Researcher: The target is glia maturation factor, with this sequence: MGFHHNISPEELKMELPERQPRFVVYSYKYVHDDGRVSYPLCFIFSSPVGCKPEQQMMYAGSKNRLVQTAELTKVFEIRTTDDLTEAWLQEKLSFFR

The starting antibody Fv, numbered sequentially along each chain, is: VH: EVQLQQSGAELVKAGASVKLSCPASGLSSSKAFSHWVKQRPEQGLEWIGRIFPKDGDTKFDPKFQGKATITADTSSNTAYLQLSSLTSEDTAVYYCARLANNGQIYWGQGTTLTVSS VL: DIQMTQSSSSFSVSLGDRVTITCKATEDINGYLAWYQQKPGSAPRLLISGADRLRTGVPSRFSGSGSGKDYTLSITSLQTEDVATYYCQQFEDTPYTFGGGTKLEIK

Co-folded model of the target and the binder:
């Protein structure tokens, strides 16, 4: 798992393996309509469809434990790294408003 | 006040194309997602796809790839749905829906498309 | 793709009833679910977002709950204006599929 700061969602996508599961901690710069800036902390579970089944099971169990233990509120899942875009992240974040 | 005023009803021949529009006001022109939804007579709702106007990123239900094109014009705060190679299966009401950054979803009144042979 | 199933296509209900409409996903959708009301000739109206967040202007007799794959919309003390078709839609992953709808009818 890695912490990512000061990069775009598209840059983050380029750092993710296409065939291995990853937990990502990402500080996303969110610019509100009134010009305010906030940095929501996003936990991204990437489990691409090409991953080995045993890795997927191990990561699914680890995800559930981590979410519970750390009381995470902004947990997002993707099944292909191509889906990790600013559009996707903006869409997901809107549901916490 | 948010308003979506979809373009008027269309009667179009099979084999042709049509472009439906959804001008909006009271919403961010770049950050409010535009979704399109199909509803055949007396049937349920089908999600077609959506666009993020800021960068033009689109997603579609695979059933509509090759059939539907979604575009947006941020200067006029308008989203478009183009349908090609029309058949009787495309006869439906088409709704636009805008997802705002506050989690609200605003719906247009729908555009009735009738495809004639 | 994630499929959404509403187990009942219709209910016959009486005024004042408590009504529960269910929606089941084929995959965990992590609360990314919306509920809509649609009356004949009208666009859908968003009632609930994020599985349990009642939208402004929606009567407090509506509520949503659920997690994982299983979600419910509840209406307490049913009113005549609640006669409509109700849809769920998931927003976890594209395509953002709808349930098949549940129509409420007064007996």
């Amino acid at each position: 798992m890695g912490f990512h700061h000061n990069i775009s969602p598209e840059e983050l996508k380029m750092e993710l393996p296409e065939r291995q599961p990853r937990f990502v901690v990402y500080s996303y710069k969110y610019v509100h309509d009134d010009g305010r800036v906030s940095y929501p902390l996003c936990f991204i579970f990437s489990s691409p469809v090409g991953c080995k089944p045993e890795q997927q099971m191990m990561y699914a169990g680890s995800k559930n434990r981590l979410v519970q233990t750390a009381e995470l509120t902004k947990v997002f899942e993707i099944r292909t790294t191509d889906d990790l875009t600013e559009a996707w992240l903006q869409e997901k974040l809107s549901f916490f408003r | 006040e948010v308003q979506l005023q979809q373009s008027g009803a269309e009667l179009v021949k099979a084999g042709a194309s049509v472009k439906l529009s959804c001008p909006a006001s009271g919403l961010s022109s770049s950050k409010a997602f535009s979704h399109w939804v199909k509803q055949r007579p007396e049937q349920g709702l089908e999600w077609i796809g959506r666009i993020f106007p800021k960068d033009g990123d689109t997603k579609f239900d695979p059933k509509f790839q090759g059939k539907a094109t979604i575009t947006a014009d941020t200067s006029s705060n308008t989203a478009y749905l183009q349908l090609s190679s029309l058949t009787s299966e495309d006869t439906a009401v088409y709704y636009c829906a805008r997802l705002a950054n506050n989690g609200q979803i605003y719906w247009g009144q729908g555009t009735t498309l009738t495809v004639s042979s | 793709d994630i499929q959404m199933t509403q187990s009942s296509s219709s209910f016959s209900v009486s005024l004042g009833d408590r009504v529960t409409i269910t929606c089941k996903a084929t995959e965990d959708i992590n609360g990314y679910l919306a509920w809509y009301q649609q009356k004949p000739g009208s666009a859908p109206r968003l009632l609930i977002s994020g599985a349990d967040r009642l939208r402004t202007g929606v009567p407090s007799r509506f509520s949503g709950s659920g997690s994982g794959k299983d979600y419910t919309l509840s209406i307490t003390s049913l009113q005549t204006e609640d006669v409509a078709t109700y849809y769920c839609q998931q927003f976890e992953d594209t395509p953002y599929t709808f349930g098949g709808g549940t129509k409420l009818e007064i007996k």

Modeller: All structures and outcomes here are a structural model's predictions, plausible but not verified by measurement.

Researcher: The first design changes heavy Asp57, which rests against target Ala87 from CDR-H2. Does D57V make the association less stable?

Modeller: Yes, it is predicted to be far less stable, so the starting design remains the parent. Valine has no reliably modelled placement, and the contacts don't explain the loss. Perhaps the loop needs aspartate's polarity or shape.

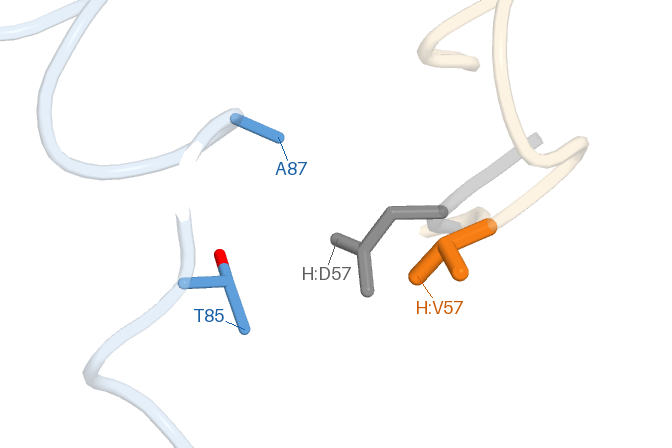
Heavy D57V near target Thr85 and Ala87, with the old side chain gray, the new one orange and target residues blue. Only one of the repeated predictions is pictured each time, with dashes for its possible hydrogen bonds; the text goes by what most predictions agree on, which may be fewer bonds.

Researcher: Heavy Asn101 in CDR-H3 hydrogen-bonds to target Asp33. Light Phe91 in CDR-L3 lies against target Phe95, and its backbone hydrogen-bonds to target Lys92. Explain what heavy N101G and light F91I together do to binding.

Modeller: They enhance predicted binding, and this design becomes the parent. Gly101 only grazes target Tyr30, Ser94 and Arg97, while Ile91 preserves the contacts phenylalanine made. Light Arg53 stops packing against target Phe96. The contacts offer no clear reason for the gain, and neither change can be credited alone.

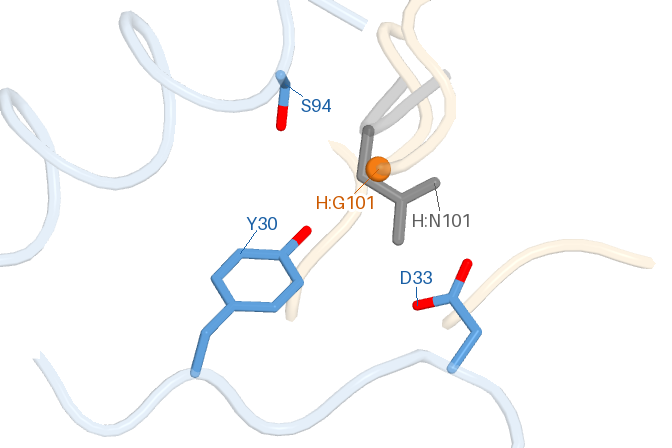
Heavy N101G with target Tyr30, Asp33 and Ser94.

Researcher: Heavy Gly103, also in CDR-H3, forms a backbone-to-backbone hydrogen bond with target Ser94. If G103R were the only difference from the parent, would binding remain the same?

Modeller: No, it is predicted to fall sharply, so the parent stays. Arginine lies against target Arg97 and hydrogen-bonds to its backbone, but the Ser94 bond disappears, as does the one from heavy His35 to target Glu91. A loop this close to the target's helix may have little room for a side chain.

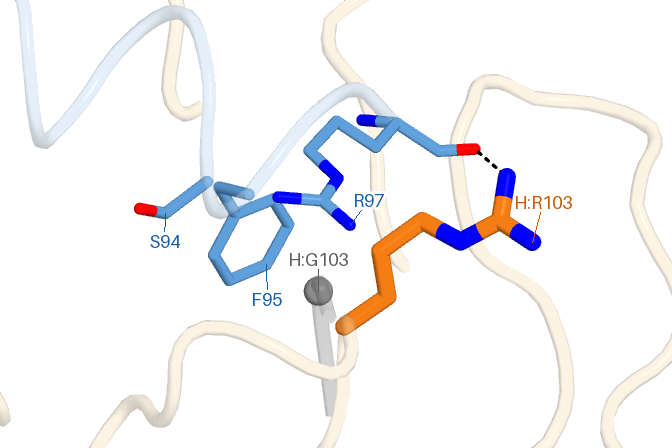
Heavy G103R with target Ser94, Phe95 and Arg97.

Researcher: Light Arg53 in CDR-L2 now only brushes target Phe96 and Arg97. I was wondering whether R53K makes this a weaker binder.

Modeller: Not weaker, just about equivalent in the prediction, and it isn't carried forward. Lysine settles against target Arg97 and hydrogen-bonds to its backbone. Both side chains are long, flexible and positive, which probably makes them interchangeable by the target's tail.

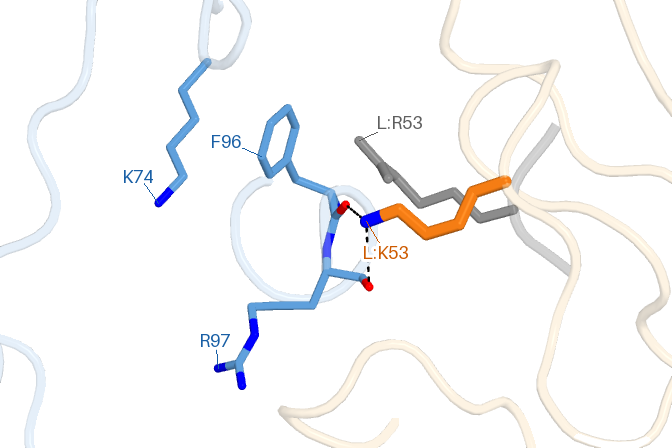
Light R53K with target Lys74, Phe96 and Arg97.

Researcher: Heavy His35 in CDR-H1 hydrogen-bonds to target Glu91. Does H35N make the association less stable?

Modeller: No, predicted stability is about the same, and the parent keeps histidine. Asparagine makes no persistent target contact, but heavy Arg50 now packs against Glu91. With that arginine and light Tyr96 also engaging the glutamate, the histidine's bond may be dispensable.

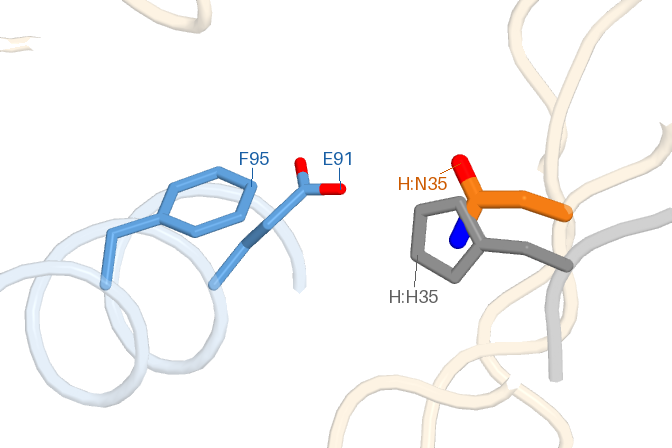
Heavy H35N with target Glu91 and Phe95.

Researcher: Light Tyr32 in CDR-L1 sits against target Phe76, Lys92 and Phe96. Explain what Y32W does to binding.

Modeller: It enhances modelled binding, giving a new parent. Tryptophan keeps those contacts, reaches target Phe95 and hydrogen-bonds to the backbone of target Val75. Light Asn30 also gains packing against target Val75, light Arg53 packs against target Arg97, and light Glu92 forms a salt bridge with target Arg79. The larger ring probably covers this aromatic patch between strand and helix more fully.

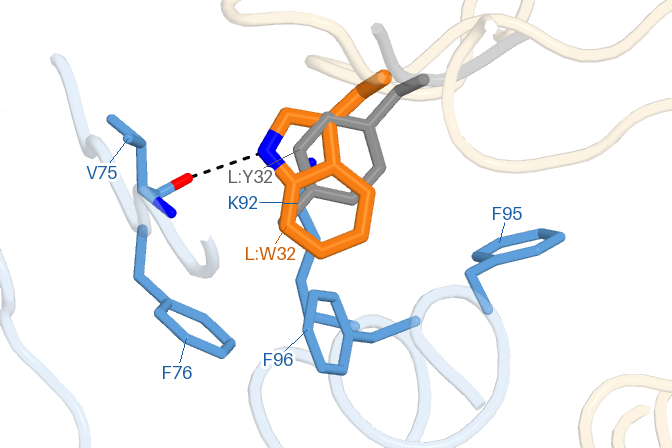
Light Y32W with target Val75, Phe76, Lys92, Phe95 and Phe96.

Researcher: Heavy Lys59 in CDR-H2 forms a salt bridge with target Asp83. If K59R were the only difference from the parent, would binding remain the same?

Modeller: Yes, it is expected to stay about the same, so lysine is retained. Arginine finds no lasting target contact, and light Arg53 shifts its packing from target Arg97 to Phe96. The salt bridge seems to contribute little, perhaps because water competes for those charges.

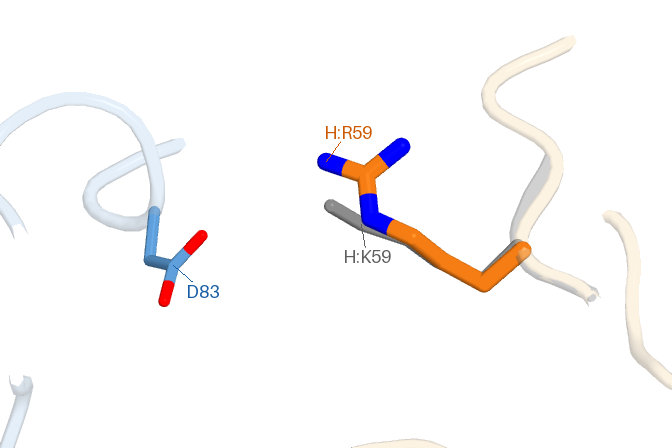
Heavy K59R with target Asp83.

Researcher: Heavy Gly101 only skims target Tyr30, Ser94 and Arg97. Might G101A make this a weaker binder?

Modeller: Not weaker, just comparable in the model, and the parent is unchanged. Alanine skims the same residues. A methyl group apparently fits but is too short to engage them.

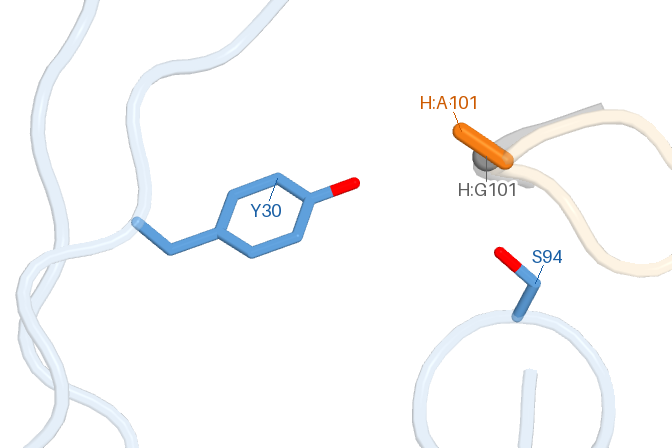
Heavy G101A with target Tyr30 and Ser94.

Researcher: Take that same lightly contacting heavy Gly101. Does G101E make the association less stable?

Modeller: No, it is predicted to become more stable, and this is the new parent. Glutamate lies against target Tyr30 and hydrogen-bonds to it and to the backbone of target Asp33, while its own backbone bonds to target Arg97. Heavy Ser28 gains a hydrogen bond to Asp33, though light Arg53 loses its packing against Arg97. Reach and hydrogen bonding probably outweigh the cost of bringing a negative charge near Asp33.

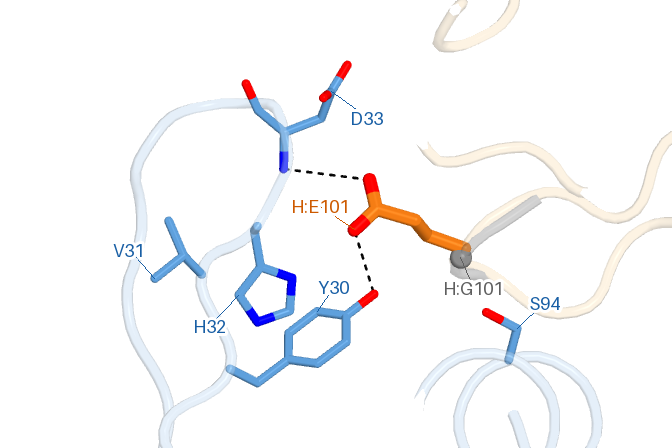
Heavy G101E with target Tyr30, Val31, His32, Asp33 and Ser94.

Researcher: In this parent, heavy Lys59 still pairs with target Asp83. Explain what K59R does to binding now.

Modeller: It again leaves predicted binding essentially unchanged and isn't kept. Arginine gives up the salt bridge and only brushes target Asp82, Asp83 and Thr85, further suggesting that this ion pair matters little.

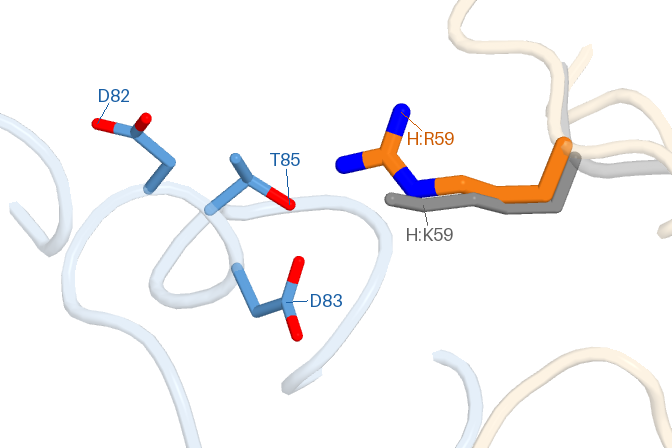
Heavy K59R with target Asp82, Asp83 and Thr85.

Researcher: Heavy Lys59 pairs with target Asp83, and heavy Glu101 engages target Tyr30, Asp33 and Arg97. If K59R and E101R were the only differences from the parent, would binding remain the same?

Modeller: Yes, roughly the same by prediction, so the parent stands. Arg59 hardly meets Asp83. Arg101 keeps the packing and hydrogen bond with Tyr30, bonds to the backbone of target Val31 and forms a salt bridge with Asp33. Meanwhile, the Arg97 bond goes, heavy Ser28 loses its bond to Asp33, and heavy Lys31 loses its bond to Val31. Since K59R alone makes little difference, position 101 seems to need length and hydrogen bonding more than a particular charge.

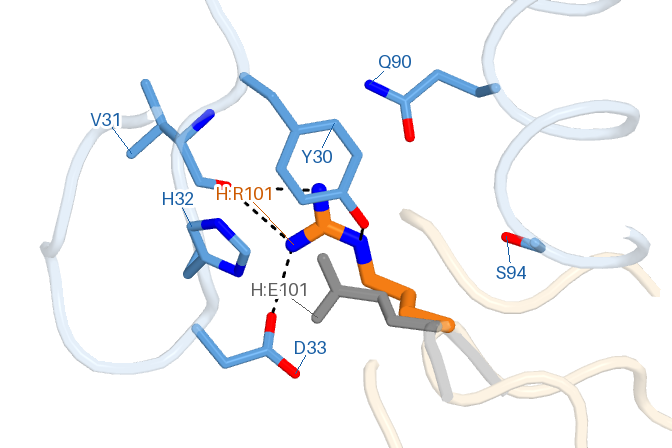
Heavy E101R with target Tyr30, Val31, His32, Asp33, Gln90 and Ser94.

Researcher: Light Trp32 contacts target Val75, Phe76, Lys92, Phe95 and Phe96. I was wondering whether changing it back, W32Y, makes this a weaker binder.

Modeller: Yes, a weaker predicted binder, so tryptophan stays. Tyrosine also hydrogen-bonds to the Val75 backbone, but packs only against Phe76. Light Asn30 loses its packing against Val75, and heavy Gly103 loses its bond to target Ser94. Tryptophan's advantage therefore likely comes from its broad nonpolar surface more than from the hydrogen bond.

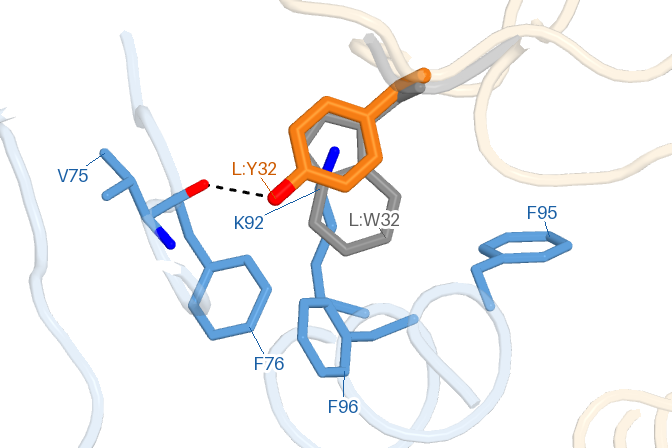
Light W32Y with target Val75, Phe76, Lys92, Phe95 and Phe96.

Researcher: In the parent, heavy Gly103 has its backbone bond to target Ser94. Does G103E make the association less stable?

Modeller: Yes, modelled stability drops, and glycine is kept. Glutamate preserves that bond and packs against target Phe95. However, heavy Glu101 loses its bond to target Arg97 while gaining contact with target His32. The links from heavy Ser28 to target Asp33 and from light Glu27 to target Arg79 also go. With side chains of either charge faring worse, glycine's small size or backbone freedom is probably what counts.

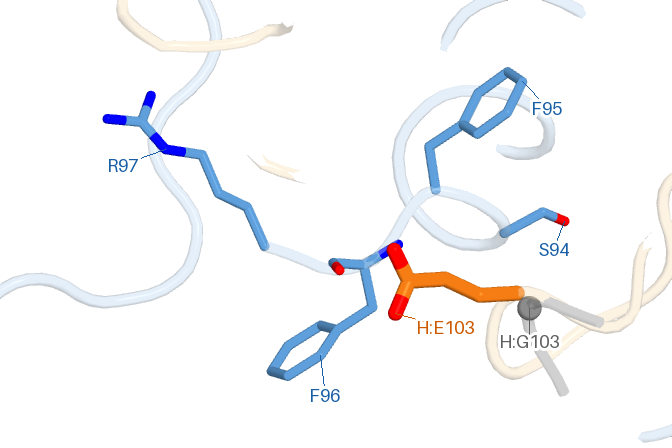
Heavy G103E with target Ser94, Phe95, Phe96 and Arg97.

Researcher: Heavy Ser28 in CDR-H1 hydrogen-bonds to target Asp33. Explain what S28A does to binding.

Modeller: It leaves computed binding about where it was, and serine is retained. Alanine simply rests against Asp33. The hydroxyl's bond to this target loop appears to be worth little.

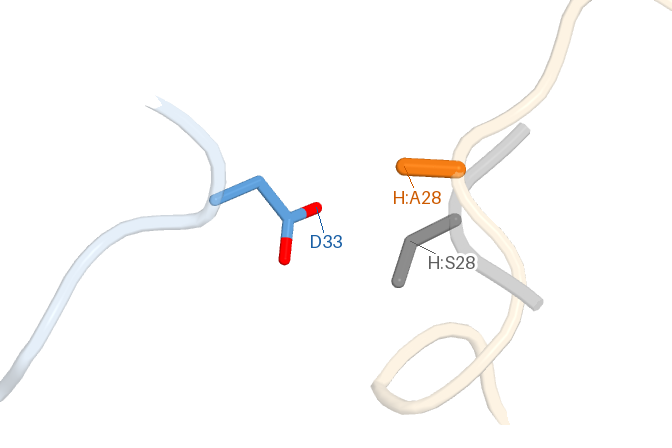
Heavy S28A with target Asp33.

Researcher: Heavy Phe33 in CDR-H1 lies across target Ala87, Gln90 and Glu91 on the helix. If F33H were the only difference from the parent, would binding remain the same?

Modeller: Yes, the prediction is about the same, and the parent stays. Histidine still packs against Gln90 and Glu91, and hydrogen-bonds to the Ala87 backbone. Heavy Phe52 and Lys54 gain packing against target Glu86, and heavy Ser29 replaces Ser28 in bonding to target Asp33. On the other hand, heavy Gly103 loses its bond to target Ser94, and light Glu92 its salt bridge with target Lys92. Either flat ring seems to suit this partly polar surface.

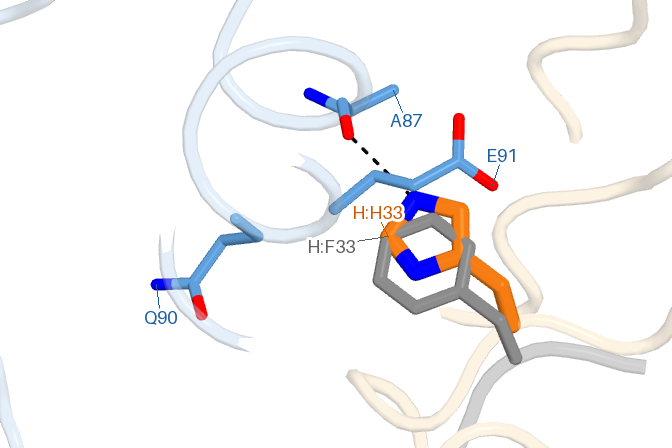
Heavy F33H with target Ala87, Gln90 and Glu91.

Researcher: Heavy Arg50 in CDR-H2 packs against target Glu91 and forms a salt bridge with it. Could you tell me whether R50W makes this a weaker binder?

Modeller: Yes, a much weaker one in the prediction, so arginine stays. Tryptophan lies against target Ala87 instead. Heavy Leu99 gains packing against Glu91 but cannot offset its charge. Heavy Glu101 trades its hydrogen bond with target Tyr30 for one with His32, heavy Ser28 loses its bond to target Asp33, and light Glu92 loses its salt bridge with target Lys92. Leaving Glu91 without its positive partner is a likely cause, though the ring's bulk may contribute.

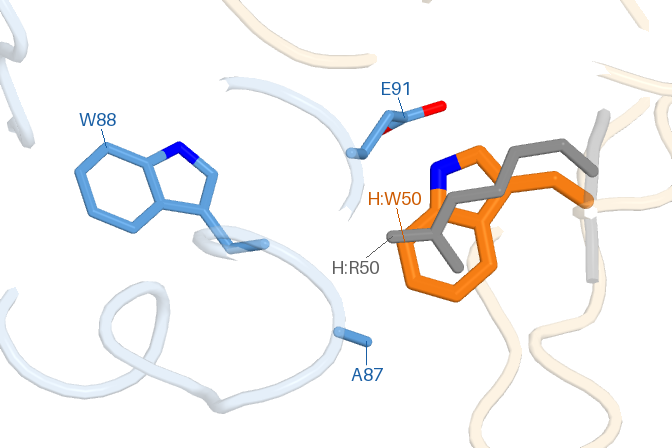
Heavy R50W with target Ala87, Trp88 and Glu91.

Researcher: Which design is best overall?

Modeller: The one carrying heavy N101E, reached through glycine, with light Y32W and F91I. It is predicted to bind far better than the start, with moderate confidence in the modelled interface.

Its sequence is: VH: EVQLQQSGAELVKAGASVKLSCPASGLSSSKAFSHWVKQRPEQGLEWIGRIFPKDGDTKFDPKFQGKATITADTSSNTAYLQLSSLTSEDTAVYYCARLAENGQIYWGQGTTLTVSS VL: DIQMTQSSSSFSVSLGDRVTITCKATEDINGWLAWYQQKPGSAPRLLISGADRLRTGVPSRFSGSGSGKDYTLSITSLQTEDVATYYCQQIEDTPYTFGGGTKLEIK

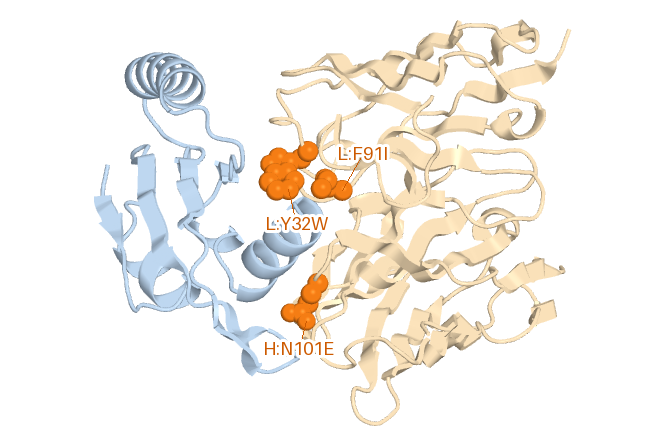
The final complex, with the target pale blue, the binder pale orange and side chains that differ from the start as orange spheres.

Researcher: What does this target want from a binder?

Modeller: The predictions favor a grip on the helix from target Glu86 to Phe96 and the strands beside it. That means tryptophan at light 32 over the target's phenylalanine patch, arginine at heavy 50 against target Glu91, and a long, hydrogen-bonding side chain at heavy 101, glutamate or apparently arginine, reaching target Tyr30. They also favor glycine at heavy 103 and aspartate at heavy 57. Isoleucine at light 91 fits against target Phe95, though its own contribution is unresolved.

Heavy 28, 33, 35 and 59 and light 53 tolerate the modest changes tried, without predicted gain. The predictions argue against long side chains at heavy 103, valine at heavy 57, shrinking the ring at light 32, and replacing the positive charge at heavy 50 with aromatic bulk.